Editing a minibinder against the ribonuclease VapC

The target is VapC, a bacterial ribonuclease, and the binder is a helical protein of 87 residues.

Target sequence: MITAVDSSVLLDVFLPDPDHGPASAAALRRCLAEGSLIACDVVWAEVAPRFPSEDLVRRAMGELGVAFVAQDEETALLAGSAWRAYRRAGGRRERLVPGFLVGAHARLRADRLLTRDRGFYRRWFRGLRLVEPTP

Starting binder: MARRRRASAAFRREVERLLDSATPDEFLAAVRRFADSNPAFRRSLERYSREDQLQLALLFYGLPVLEVLGPEAYRRLVRRFRGEFRR

The site on the target includes hydrophobic Val13, Phe14, Phe51 and Leu56, prolines at 16, 18, 22 and 52, and charged residues such as Asp19, Asp55, Arg59 and Glu63. All structures and binding outcomes here are computed, and experiments might show something different. Each variant is made from the best design so far, called the reference, and compared with it. Edited positions always belong to the binder.

1. The variant has lysine in place of Leu59 and phenylalanine in place of Pro71. Leu59 packs against the target's Phe14 and Phe51, and Pro71 against its Pro22. The result is a much poorer predicted binder, and the starting design remains the reference. No reliable bound arrangement emerges. Burying a charge among aromatic rings is probably costly, though losing the proline may also matter.

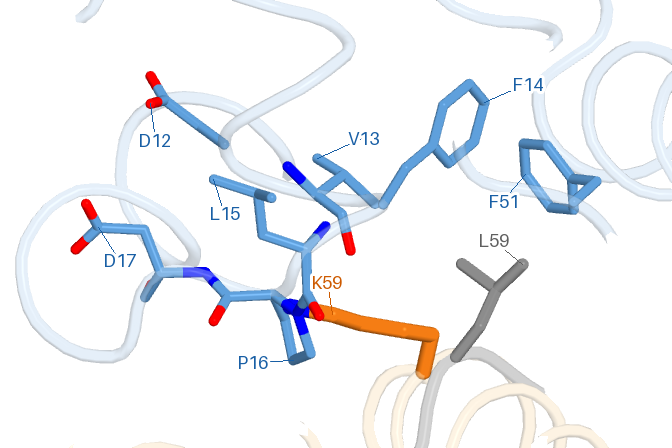
Lysine in place of Leu59, laid onto the earlier design's pose near target Val13, Phe14 and Phe51, with the old side chain gray, the new one orange and target residues blue. In every panel, a dashed line is a polar contact in that particular model; the discussion ignores those that don't recur across predictions.

2. Glutamate goes in place of Tyr48, and glycine in place of Ala57. The loop residue Tyr48 lies against target Pro52, Ser53 and Leu56 and hydrogen-bonds to the serine; Ala57 has no lasting target contact. This is a much better predicted binder and becomes the reference. Glu48 keeps Pro52 and Leu56 but gives up Ser53, Gly57 stays out of contact, and binder Ser44 now meets target Leu56. Dropping the ring may let the neighboring helix settle closer, but either edit could be responsible.

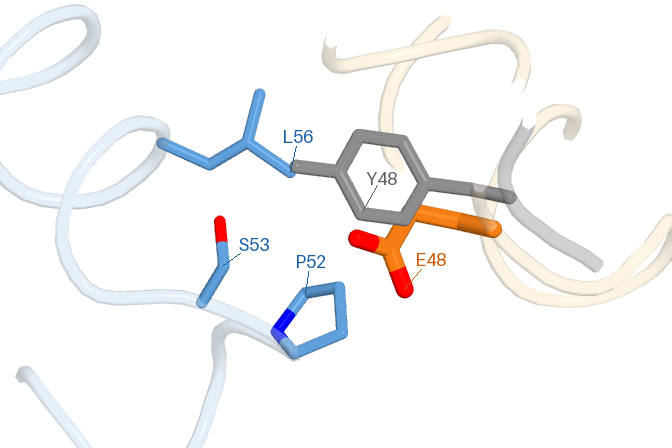
Glutamate in place of Tyr48, with target Pro52, Ser53 and Leu56.

3. The edits are threonine in place of Ala40 and methionine in place of Arg79. Ala40 grazes target Arg59, while Arg79 rests on target Pro18 and forms a salt bridge with Asp19. Together they make a much poorer predicted binder, which is dropped. Met79 keeps Pro18 but cannot pair with a charge, and Thr40 has no consistent contact. Binder Arg75 takes over the bridge, so the cause is uncertain: that substitute may be inferior, or branched threonine may suit its helix badly.

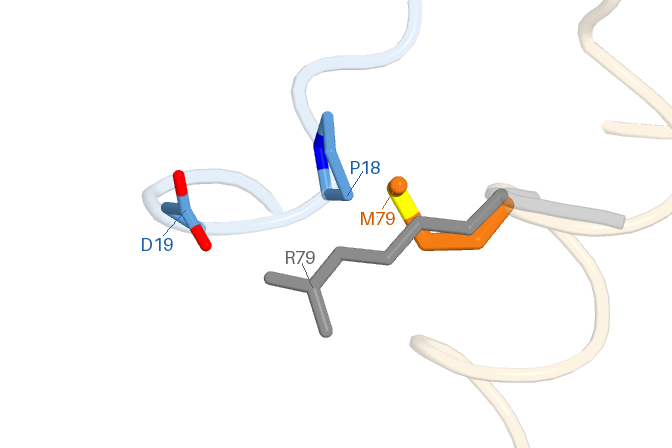
Methionine in place of Arg79, with target Pro18 and Asp19.

4. This variant carries aspartate in place of Ala40, at the fringe of target Arg59, and glutamate in place of Phe60, which covers target Arg59 and Ala60. It too is a much poorer predicted binder than the reference. Asp40 finds no steady partner. Glu60 bridges to Arg59 but sits near the target's negative Glu63. The new ion pair probably cannot repay that repulsion and the lost aromatic packing.

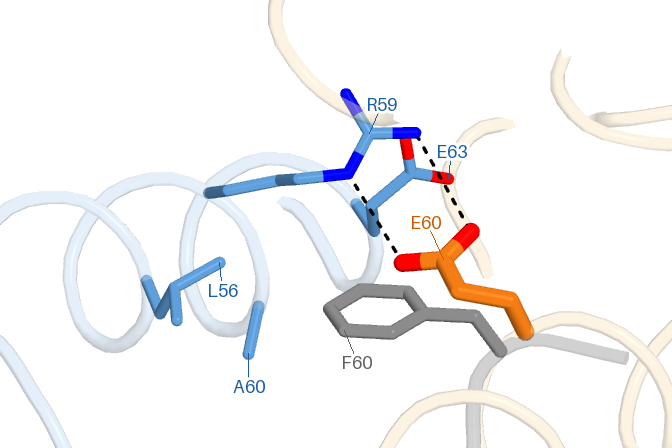
Glutamate in place of Phe60, with target Arg59, Ala60 and Glu63.

5. Arginine stands in place of Leu63, and tyrosine in place of Leu66. Leu63 lightly touches target Val13, Ala25, Glu63 and Leu64, and Leu66 leans on target Pro22. The reference holds, as the variant is a much poorer predicted binder. The model cannot place it with confidence. Both new side chains are larger and more polar, which may be too much for this largely nonpolar stretch.

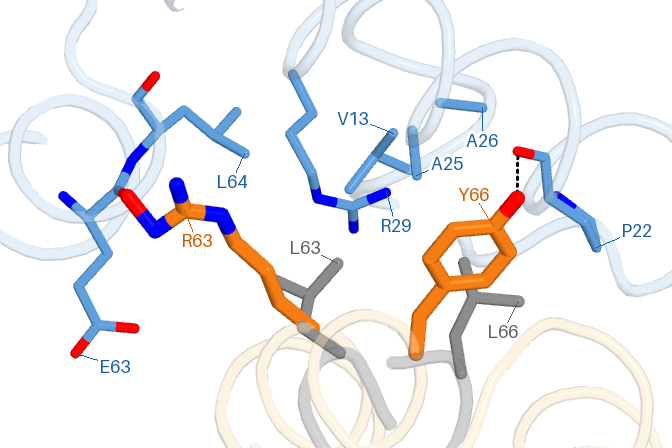
Arginine in place of Leu63 and tyrosine in place of Leu66, with target Val13, Pro22, Ala25 and Leu64.

6. Here tyrosine is in place of Asn38 and glutamine in place of Ala40, both old residues only brushing target Arg59. A much poorer predicted binder results and is set aside. Tyr38 packs against Arg59, and Gln40 just reaches target Asp55. These contacts do not explain the loss.

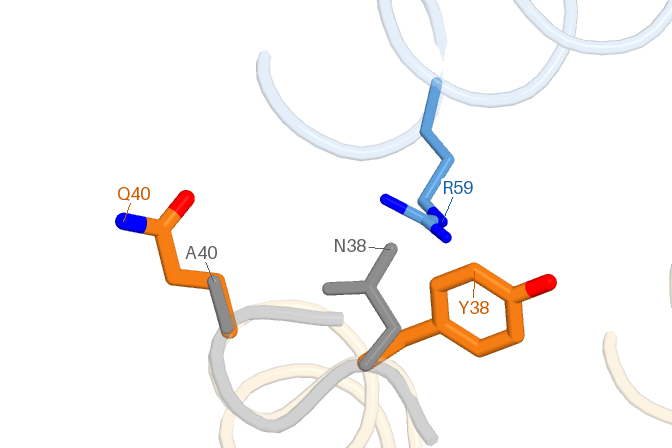
Tyrosine in place of Asn38 and glutamine in place of Ala40, with target Arg59.

7. The variant puts tyrosine in place of Leu59 and isoleucine in place of Val78. In the reference, Leu59 sits against target Val13, Phe14 and Phe51, and Val78 against target Pro16 and Pro18. As a predicted binder it is about equal, so the reference stays. Tyr59 keeps Val13 and Phe14, trading Phe51 for packing and a backbone hydrogen bond at target Ala60. Ile78 keeps both prolines. The pocket seems to accept a large, mostly nonpolar ring whose hydroxyl finds a partner.

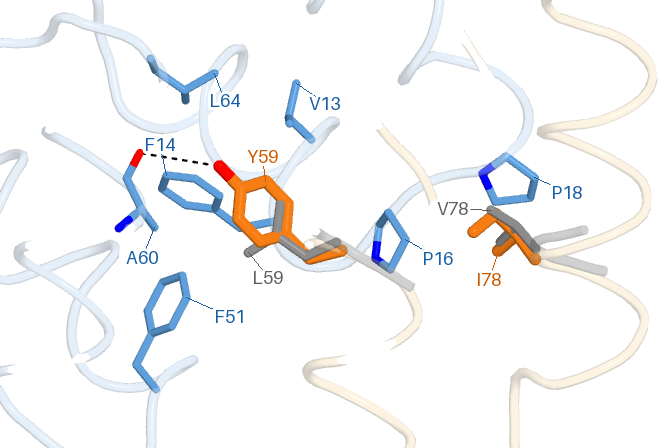
Tyrosine in place of Leu59 and isoleucine in place of Val78, with target Phe14, Pro16, Pro18, Phe51 and Ala60.

8. Tyrosine is tried in place of Asp52, which contacts target Pro52, with serine in place of Arg79, the partner of target Pro18 and Asp19. The pair gives a much poorer predicted binder and is not kept. Tyr52 still meets Pro52, but Ser79 hardly reaches Pro18 and loses the salt bridge. Binder Gln55 also moves its hydrogen bond from the backbone of target Leu15 to that of Arg50. Losing the long, positive side chain is a plausible cause, alongside the added bulk at 52.

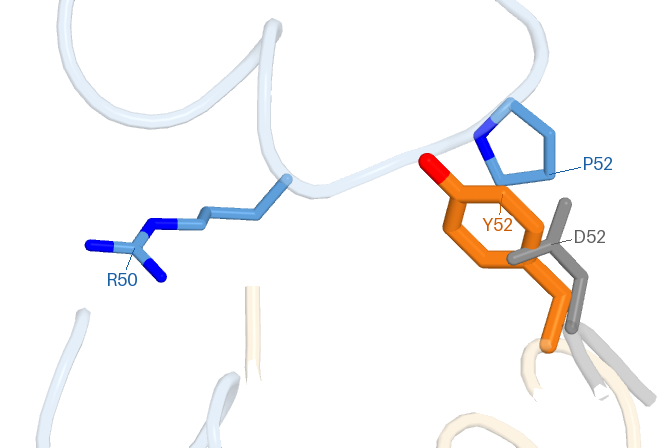
Tyrosine in place of Asp52, with target Arg50 and Pro52.

9. The edits are isoleucine in place of Glu48, which lies on target Pro52 and Leu56, and phenylalanine in place of Leu63, loosely set near target Val13 and Leu64. This variant is a much poorer predicted binder, leaving the reference unchanged. Phe63 packs more firmly on Val13 and Leu64, but Ile48 only skims Leu56, and binder Gln55 leaves the backbone of target Leu15 for those of Phe14 and Arg50. The larger ring may nudge its helix out of position, or the weaker contact at 48 may be to blame.

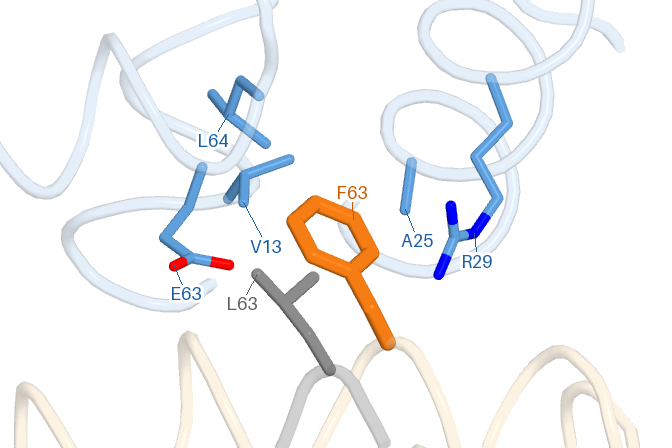
Phenylalanine in place of Leu63, with target Val13, Ala25 and Leu64.

10. Arginine goes in place of Phe41, and alanine in place of Tyr74. Phe41 packs against target Leu56 and Arg59, and Tyr74 against target Gly21 and Pro22. The outcome is a much poorer predicted binder, which is discarded. It has no dependable docked structure. Aromatic cover disappears from both ends of the site, and Arg41 would bring positive charge toward Arg59; either could explain it.

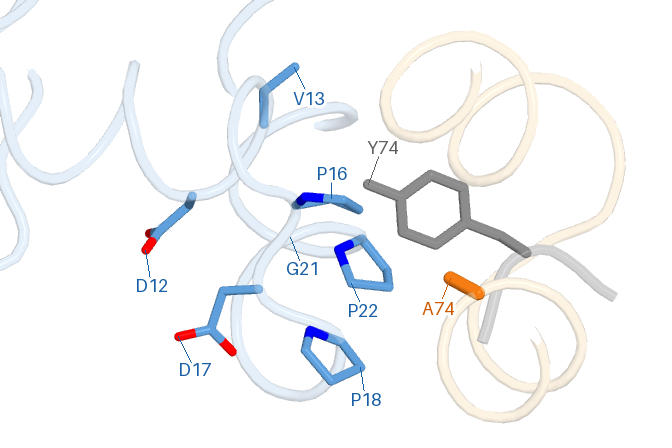
Alanine in place of Tyr74, with target Pro18, Gly21 and Pro22.

11. This variant has glutamate in place of Ser44, which touches target Leu56, and lysine in place of Glu48, which touches target Pro52 and Leu56. It is a poorer predicted binder, and neither edit is carried forward. Glu44 keeps Leu56 and hydrogen-bonds to target Ser53, but lies near the like-charged Asp55. Lys48 retains only Pro52. Reversing the charge at 48 may be unfavorable, though its effect is not isolated.

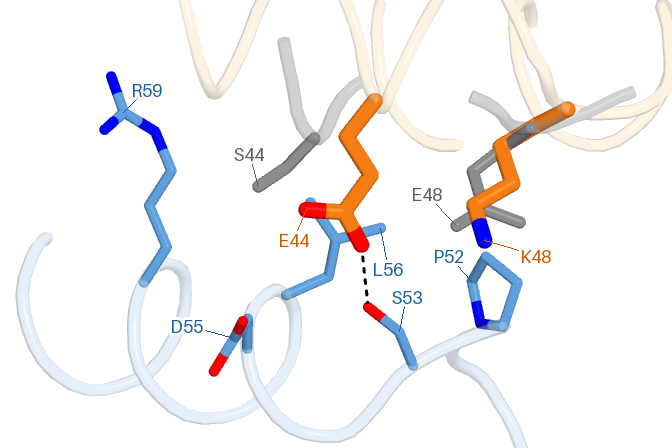
Glutamate in place of Ser44 and lysine in place of Glu48, with target Pro52, Ser53, Asp55 and Leu56.

12. Glutamate sits in place of Asn38, at the edge of target Arg59, and phenylalanine in place of Glu48, beside target Pro52 and Leu56. The reference survives, since these edits yield a poorer predicted binder. Glu38 makes no stable contact. Phe48 keeps both partners, but binder Ser44 loses target Leu56. That contact was also missing with the original tyrosine, suggesting that a ring at 48 holds residue 44 away.

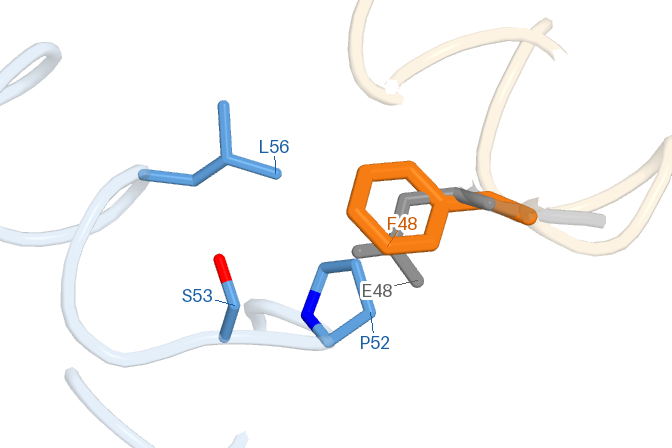
Phenylalanine in place of Glu48, with target Pro52, Ser53 and Leu56.

13. The edits are tryptophan in place of Glu67, which is in faint contact with target Arg29, and leucine in place of Val78, on target Pro16 and Pro18. They produce a poorer predicted binder and are dropped. Trp67 packs against Arg29 and Leu78 keeps both prolines. Elsewhere, binder Phe85 gains target Pro16, but Ser44, Gln55 and Leu59 lose target Leu56, Leu15 and Val13 respectively, with Gln55 finding other backbone partners. Extra bulk perhaps shifts the whole fit.

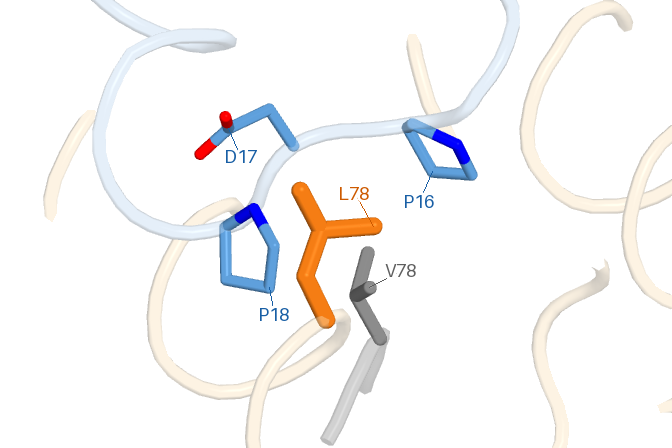
Leucine in place of Val78, with target Pro16, Asp17 and Pro18.

14. Serine is in place of Glu48, and glutamate in place of Asp52. Both old residues contact target Pro52, and Glu48 also reaches target Leu56. Again the variant is a poorer predicted binder and is not adopted. Glu52 keeps Pro52, whereas Ser48 scarcely touches it and misses Leu56. Serine is probably too short to cover this surface.

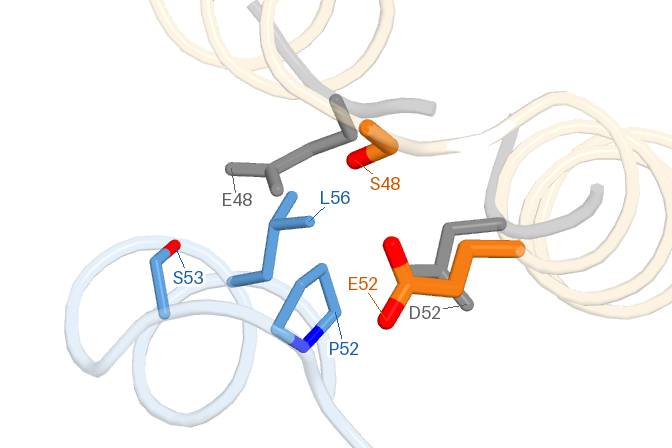
Serine in place of Glu48 and glutamate in place of Asp52, with target Pro52, Ser53 and Leu56.

15. The variant has histidine in place of Leu59, which faces target Val13, Phe14 and Phe51, and leucine in place of Phe60, which faces target Arg59 and Ala60. It proves a much poorer predicted binder, so the reference stands. No trustworthy complex is modelled. Histidine, like lysine, may be too polar for a pocket that takes leucine or tyrosine, and the smaller residue at 60 may add to the loss.

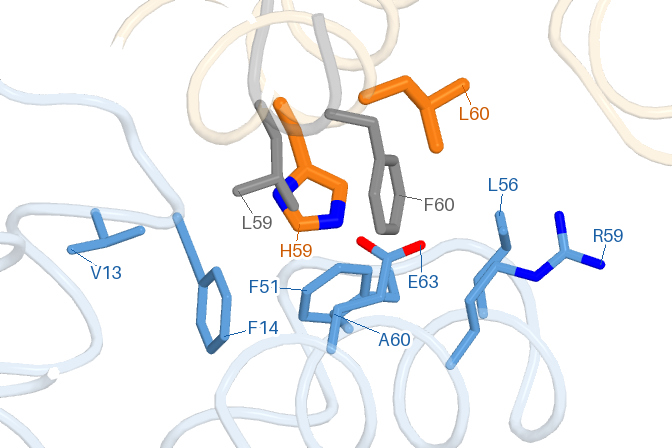
Histidine in place of Leu59 and leucine in place of Phe60, with target Phe14, Phe51, Arg59 and Ala60.

16. Glutamate goes in place of Ser44, on target Leu56, and tyrosine in place of Phe85, a loop residue without persistent target contact. This is a better predicted binder, and it becomes the reference. Glu44 forms a salt bridge with target Arg59 despite remaining near Asp55, and Tyr85 stays out of contact. The bridge, absent when Glu44 accompanied Lys48 in variant 11, is the likeliest reason, although Tyr85 could act indirectly.

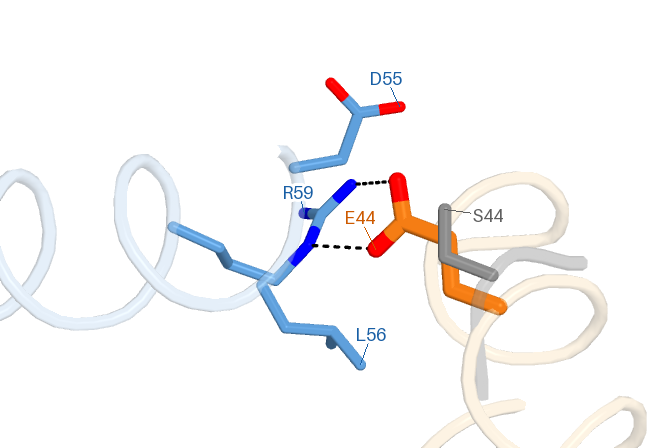
Glutamate in place of Ser44, with target Asp55, Leu56 and Arg59.

17. The edits are aspartate in place of Asn38, which grazes target Arg59, and methionine in place of the binder's Leu56, which packs against the target's Phe51, Pro52 and Leu56. A better predicted binder results and takes over as the reference. Asp38 bridges to Arg59, Met56 keeps the leucine's partners, and binder Glu44 now packs against target Asp55. Aspartate may position its charge better than glutamate did in variant 12, while flexible methionine may improve the fit; their shares are unknown.

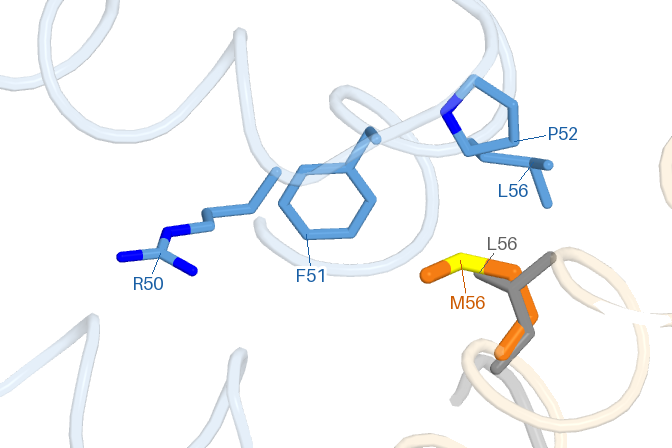
Methionine in place of binder Leu56, with target Phe51, Pro52 and Leu56.

Variant 17 is the best design overall and a much better predicted binder than the start, with a confidently modelled interface. It carries Asp38, Glu44, Glu48, Met56, Gly57 and Tyr85.

Final binder: MARRRRASAAFRREVERLLDSATPDEFLAAVRRFADSDPAFRRELERESREDQLQMGLLFYGLPVLEVLGPEAYRRLVRRFRGEYRR

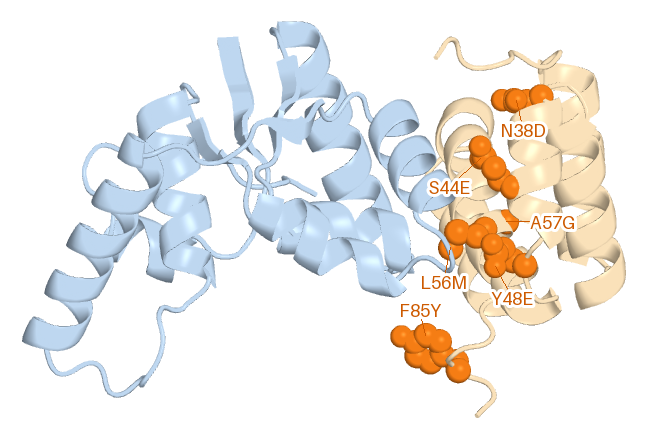
The whole final complex, with the target pale blue, the binder pale orange and side chains that differ from the start as orange spheres.

Because the edits come in pairs, preferences at single positions remain inferences. The predictions favor a nonpolar center: leucine or tyrosine at binder position 59 against target Phe14, methionine or leucine at 56 against Phe51 and Pro52, and phenylalanines at 41 and 60 beside Arg59. Binder Leu58, Leu66, Pro71, Tyr74 and Val78 cover the target's Pro16, Pro18 and Pro22, while Gln55 hydrogen-bonds to its Leu15 backbone.

At the rim, the predictions favor matched charges: binder Asp38 and Glu44 for target Arg59, Arg47 for Asp55, and Arg79 for Asp19. Glutamate is the preferred residue tried at 48. They disfavor charged or strongly polar residues in the center, loss of the aromatic side chains at 41, 60 and 74, removal of Arg79, and larger residues at 40 or 63.